Side-chain swaps in a minibinder against a Cohnella herbarum immunity protein

The target is immunity protein 51 of a polymorphic toxin system from Cohnella herbarum, or possibly one domain of it.

Target sequence: MNKEGTSDKVITSTQKYAPSPDAESLLPFKWVVHANSVSLILSVGSYKNEVFAERADEGFEGNGYEWGSLAAIFIEEIMPELAAQIQFEPKASMFCAYSTDGEALERFALGFKAACEDDALIRDLFSRAELD

Starting binder sequence: QLLEEYIEYVMIFIAYLIPQGIDPFLEEKEFKDFFREYYGDEFSEEELEELYKIYRKNFIDADEEARRQ

Backbone model:
């Protein structure tokens, strides 16, 4: 437990079976472990909003569905071998990727976080995103 | 800050429901029962009411509005 109030109450569940990536390196994404699955989640609306804002005139607002579209493009173009193992369930305010294969989700999480931190790469990937 | 902490608790709770196939659009009683089951006795009834309001406003109502595109 126990340094940051919110994380303290939730992180105790991360002691179940799952690969343990460096959780701080994934911030602001959070790594969530459950008995039979792992999830990578993001509260949207702040992190990398400037990327989505560059296409705001097209209607992009940086919501979780748009994050899901960006992540799907990342998998398709950069890590297509993971496509069968990783599922998305976005919400308007939340990005969520999950898997029963912890190793697959860990590789996705590290790769996607690195892509998000690469300004040229993430903007190039996002240029192919479509609104529904 | 307390609001952002509550948003995170709710977000993690929703991430718990999704892989189990539980519909994350819960009525208040179901929300409180599942939330209490997941987090244990960490929250008072007053805090659970506030958490439900955040869940409703930030996740359920917002998502219904987004889907009406």

Every structure and every effect on binding described here comes from computation, not experiment.

Trial 1. Q: Briefly, what is A15K predicted to do to binding? A: Impair it severely. A15, in the binder's first helix, rests against the target's strand residue I41, and its backbone hydrogen-bonds to the target's loop residue H34. With lysine there, the binder has no reliable modelled position. A long, charged side chain probably cannot fit where the helix lies so close to the target.

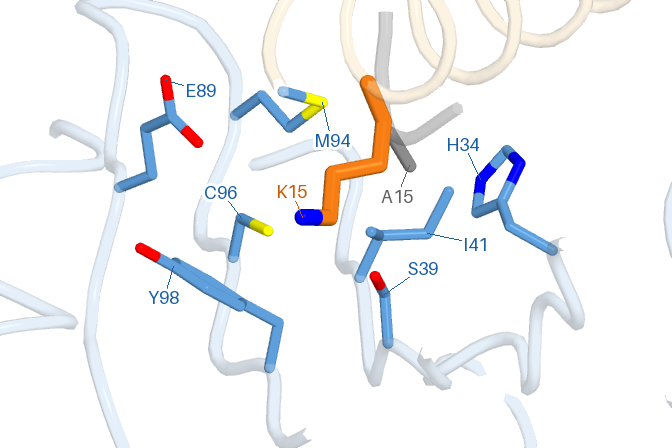
A15K near target H34, I41 and M94, with the old side chain in gray, the new one in orange and target residues in blue. Only one of the repeated predictions is pictured each time, with dashes for its possible hydrogen bonds; the discussion ignores those that don't recur across predictions.

Trial 2. Q: Is predicted binding enhanced by P19K? A: No, it is greatly diminished. Binder P19, further along the first helix, touches S37 in a target loop and Y98 on a strand. The lysine variant cannot be placed with confidence, so its contacts are unknown. Proline offers a compact, nonpolar surface to the tyrosine ring, and a flexible, charged chain may be a poor substitute.

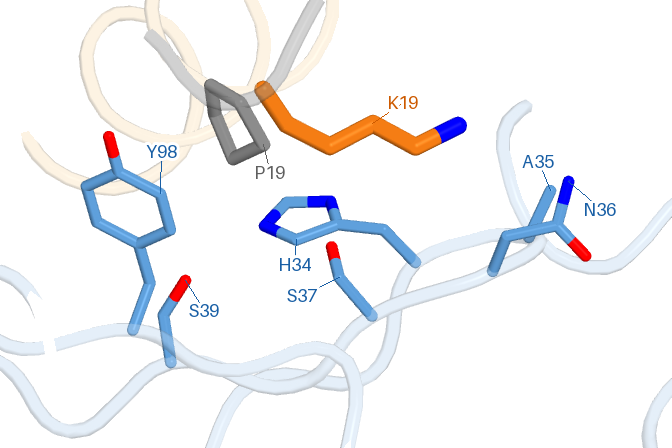
P19K beside target H34, S37 and Y98.

Trial 3. Q: Does P19V retain, exceed or fall short of the predicted binding of the best design so far? A: It exceeds it. Valine keeps proline's contact with target Y98 and trades S37 for H34. Meanwhile, binder Y16 and Y38 ease away from H34, and A15 from I41. Valine is still small and nonpolar, and its branched shape may sit better between the histidine and tyrosine rings. P19V is carried forward.

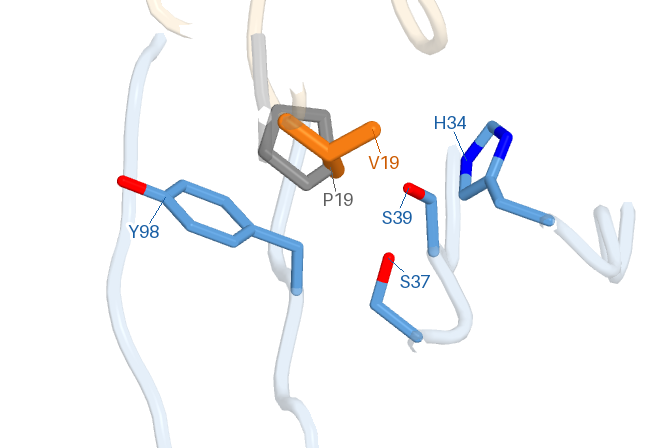
P19V with target H34, S37, S39 and Y98.

Trial 4. Q: With D63E, would the binder be expected to hold the target more firmly? A: Yes, much more firmly. Binder D63, in the third helix, hydrogen-bonds to the target's helical residue Y65 and to the backbone of its loop residue A92. Glutamate preserves this bonding and also nestles against Y65 and A92. Binder F59 moves from target S93 and M94 to K91, which binder F25 now touches too. The extra methylene plausibly lets the carboxylate reach its partners while the surrounding side chains settle more snugly. D63E joins P19V in the best design so far.

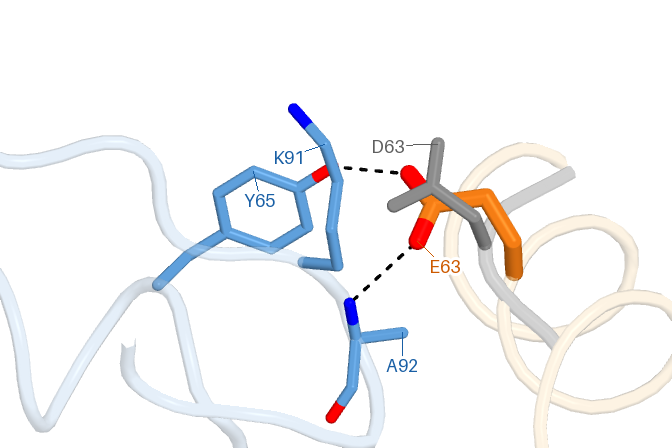
D63E with target Y65, K91 and A92.

Trial 5. Q: In short, how does I14V affect predicted binding? A: It has no real effect. Binder I14, in the first helix, leans on the target's strand residue M94, and valine does the same. Either branched, nonpolar side chain seems adequate against the methionine. With nothing gained, I14 stays.

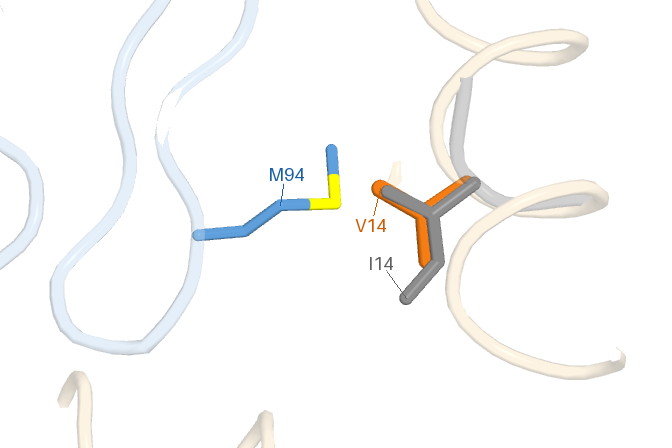
I14V next to target M94.

Trial 6. Q: Does R56K enhance computed binding to the target? A: No, it is essentially unaltered. Position 56 lies in the binder's third helix, where neither arginine nor lysine makes lasting contact with the target. The swap also conserves the positive charge, which fits the lack of effect. R56 stays.

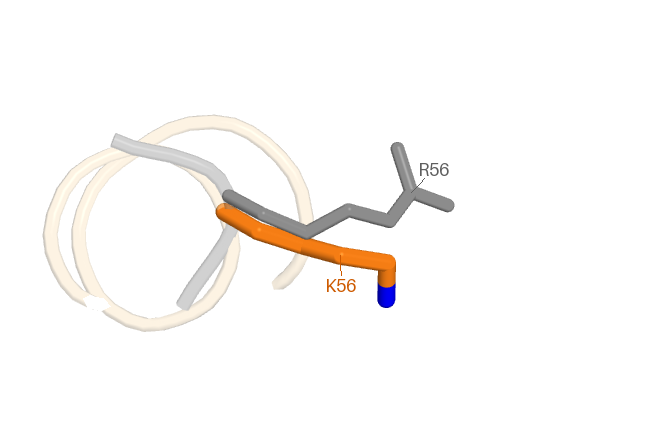
R56K, with no target residue close enough to draw.

Trial 7. Q: Is I12Y predicted to match, exceed or fall short of the best design so far? A: It falls short. Binder I12, in the first helix, sits against V32 on a target strand. Tyrosine keeps that contact and spreads onto K30 and I41, while binder I18 gains contact with target K91. However, binder E8 no longer packs against target K30, and F25 leaves K91. The larger ring may disturb neighbouring contacts that are worth more than those it adds. I12 is kept.

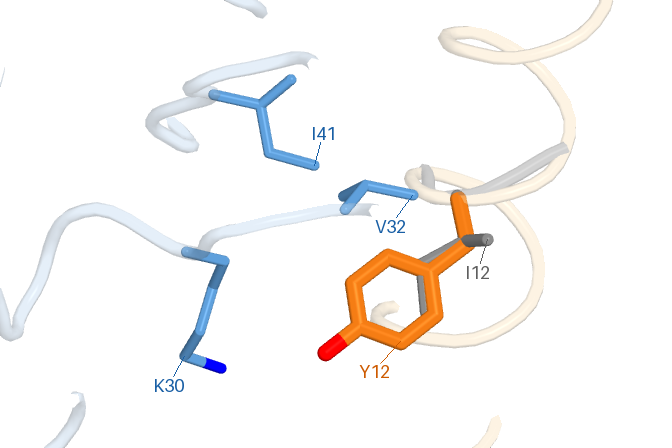
I12Y with target K30, V32 and I41, the old binder laid onto the new pose.

Trial 8. Q: Would D41N give the binder a firmer modelled grip? A: No, it holds about as firmly as before. Binder D41 lies in a loop and has no persistent contact with the target, nor does the asparagine that replaces it. Removing a negative charge here appears to matter little, and the swap is not adopted.

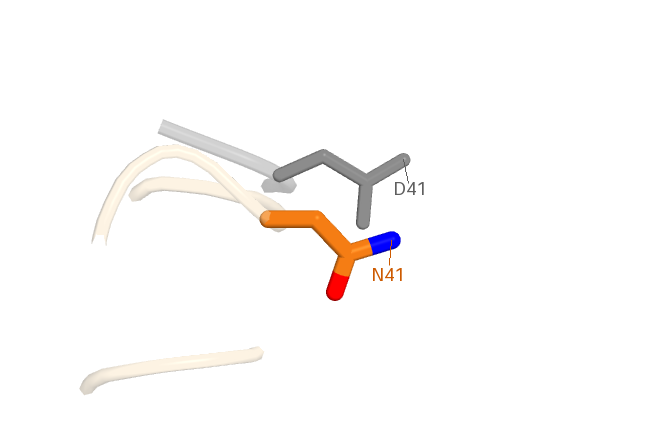
D41N, with no target residue near enough to be shown.

Trial 9. Q: Briefly, what does E63K mean for predicted binding? A: A large loss. Lysine still touches target Y65, but glutamate's hydrogen bonds to Y65 and the A92 backbone disappear, as does its packing against A92. The binder shifts on the target, and its F25 loses touch with K91. Lysine cannot accept hydrogen bonds as a carboxylate does, and its positive charge may be unwelcome near target K91. E63 stays.

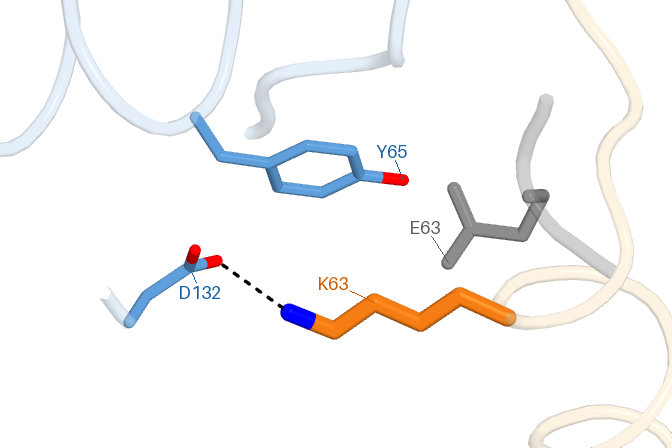
E63K with target Y65 and D132, the old binder superimposed on the new pose.

Trial 10. Q: Is binding expected to be enhanced by E63A? A: No, it is sharply diminished. Alanine lacks both the reach and the carboxylate that link binder E63 to target Y65 and A92, and no dependable binding arrangement emerges. Since alanine adds neither bulk nor positive charge, the result suggests that losing glutamate's interactions is costly in itself. The swap is dropped.

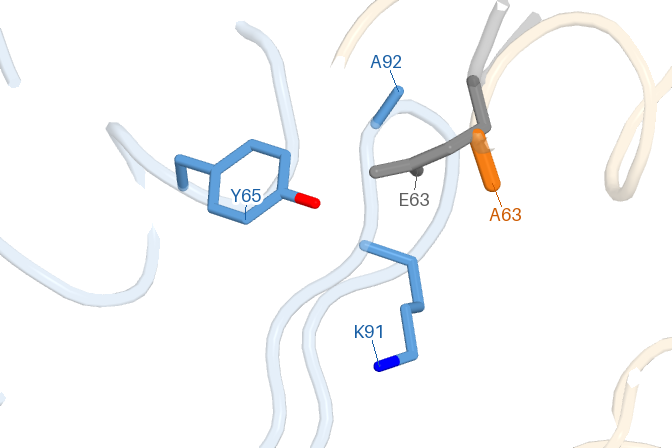
E63A near target Y65, K91 and A92.

Trial 11. Q: Does A15V equal, exceed or fall short of the best design so far in computed binding? A: It falls far short. In that design, binder A15 only grazes target H34, S39, I41 and M94. Valine presses against H34, I41 and M94, and binder Y16 and Y38 return to H34, Y38 with a hydrogen bond. Yet along the first helix, M11 loses target L42, I18 loses C96 and V19 loses H34. Even this modest added bulk seems to prop the helix out of its seat, which also fits the result with lysine. A15 remains.

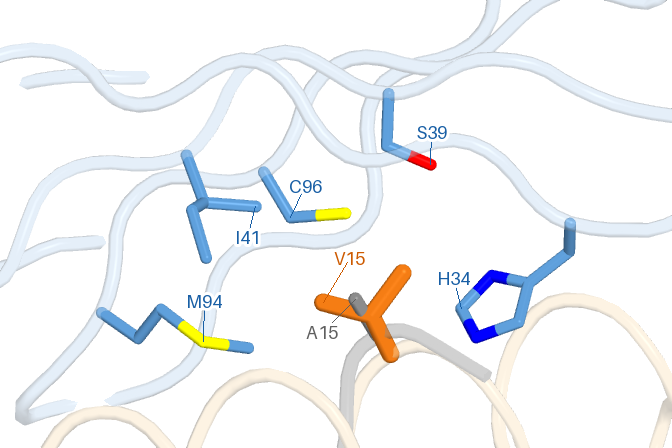
A15V among target H34, S39, I41, M94 and C96.

Trial 12. Q: With Y16L, would the binder be predicted to hold on more firmly? A: No, less firmly. Binder Y16, in the first helix, just brushes target H34, and leucine does likewise. The contacts do not explain the loss. Y16 is retained.

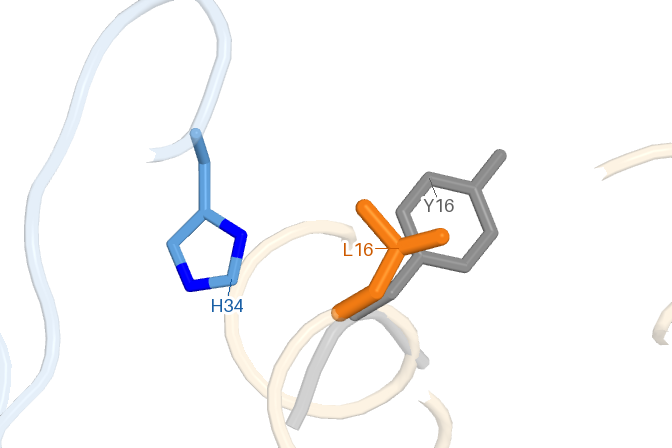
Y16L beside target H34.

Trial 13. Q: In brief, what is the predicted effect of Q69R on binding? A: Practically none. Q69, at the binder's C-terminal tip, makes only glancing contact with E61 in a target loop. Arginine forms a salt bridge with that glutamate. Such a pair at a chain end is probably mobile and exposed to water, which could explain why it adds so little. Q69 stays.

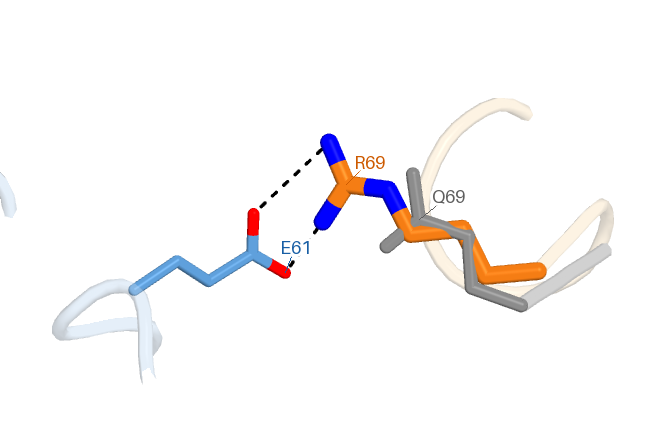
Q69R with target E61.

Trial 14. Q: Does A15H enhance modelled binding? A: No, it diminishes it greatly. A histidine ring replaces the binder methyl group that skims target H34, S39, I41 and M94, and the binder's placement becomes uncertain. Lysine, valine and histidine differ in chemistry but are all larger than alanine, so lack of room is the simplest inference. A15 is kept.

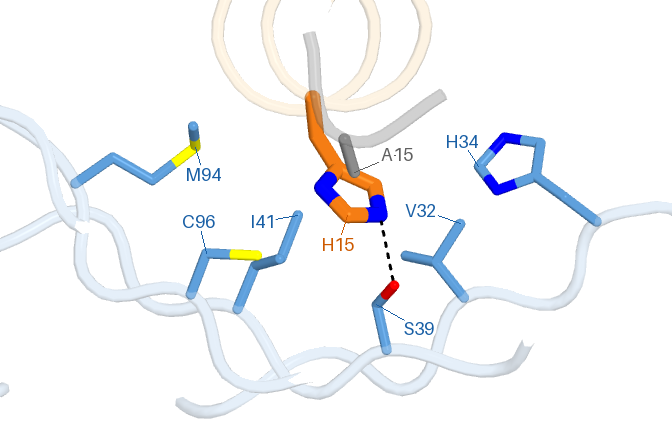
A15H amid target V32, H34, S39, I41, M94 and C96.

Trial 15. Q: Is E63M expected to retain, exceed or fall short of the binding of the best design so far? A: It falls short by a wide margin. Methionine is roughly as long as glutamate but cannot reproduce its hydrogen bonds to target Y65 and the A92 backbone. The model yields no trustworthy complex. Reach alone apparently does not suffice at this binder position, and E63 stays.

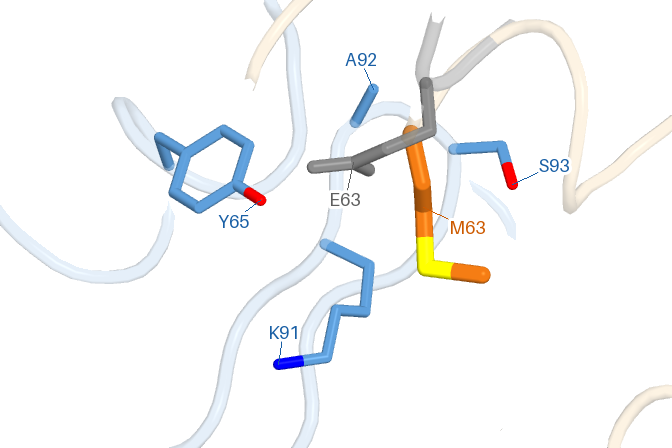
E63M with target Y65, K91, A92 and S93, the variant laid onto the earlier design's pose.

Trial 16. Q: Would E63W give a firmer predicted hold on the target? A: No, a much weaker one. Tryptophan puts a bulky ring system where binder E63 bonds to target Y65 and A92, and how this variant would sit is unresolved. Its size may hurt, but the feature it shares with lysine, alanine and methionine is the missing carboxylate. The swap is set aside.

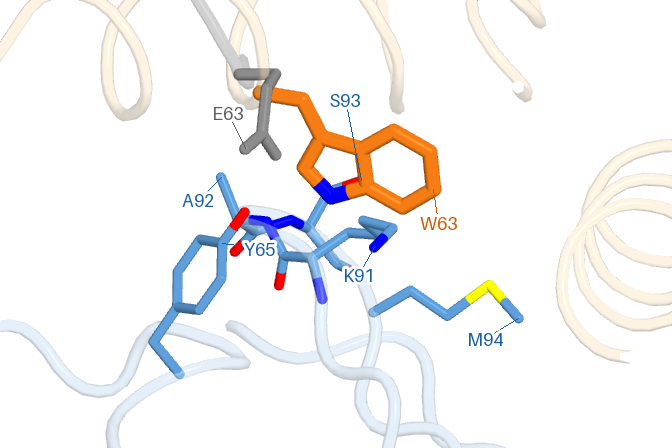
E63W with target Y65, K91, A92, S93 and M94, the variant placed on the earlier design's pose.

The best design overall is P19V/D63E. It is predicted to bind far better than the starting design, and its interface is modelled with confidence.

Final binder sequence: QLLEEYIEYVMIFIAYLIVQGIDPFLEEKEFKDFFREYYGDEFSEEELEELYKIYRKNFIDAEEEARRQ

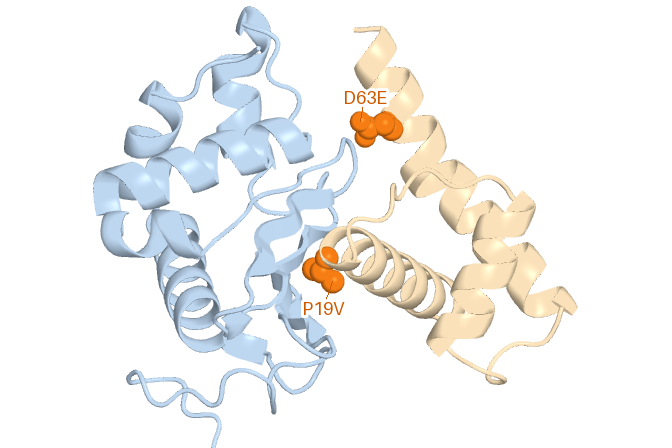
The whole final complex, with the target in pale blue, the binder in pale orange and the side chains that differ from the start as orange spheres.

What does this target want from a binder? The predictions favor a helix that lays nonpolar side chains closely across the target's strands. Binder M11 covers I41, L42, S43 and M94, I12 meets V32, I14 meets M94, and I18 lies against E89, C96 and Y98. Binder E8 adds a salt bridge to K30. M11, I18 and E8 were never swapped, so their roles are inferred from contacts alone. Along this helix, the predictions favor alanine at 15, a compact nonpolar residue such as valine at 19, isoleucine over tyrosine at 12 and tyrosine over leucine at 16. Isoleucine and valine serve about equally at 14.

At the other patch, the predictions favor an acid at binder position 63, glutamate much more than aspartate, to hydrogen-bond with target Y65 and the A92 backbone. Around it, binder F25 and F59 rest against K91, and the backbone of N58 bonds to S93.

The modelled results argue against enlarging position 15, putting lysine at 19 or giving up the carboxylate at 63. The swaps tried at 41, 56 and 69, away from the core of the interface, bring no predicted benefit. New contacts appear to help only when the helix stays well seated and the acid at 63 keeps its partners.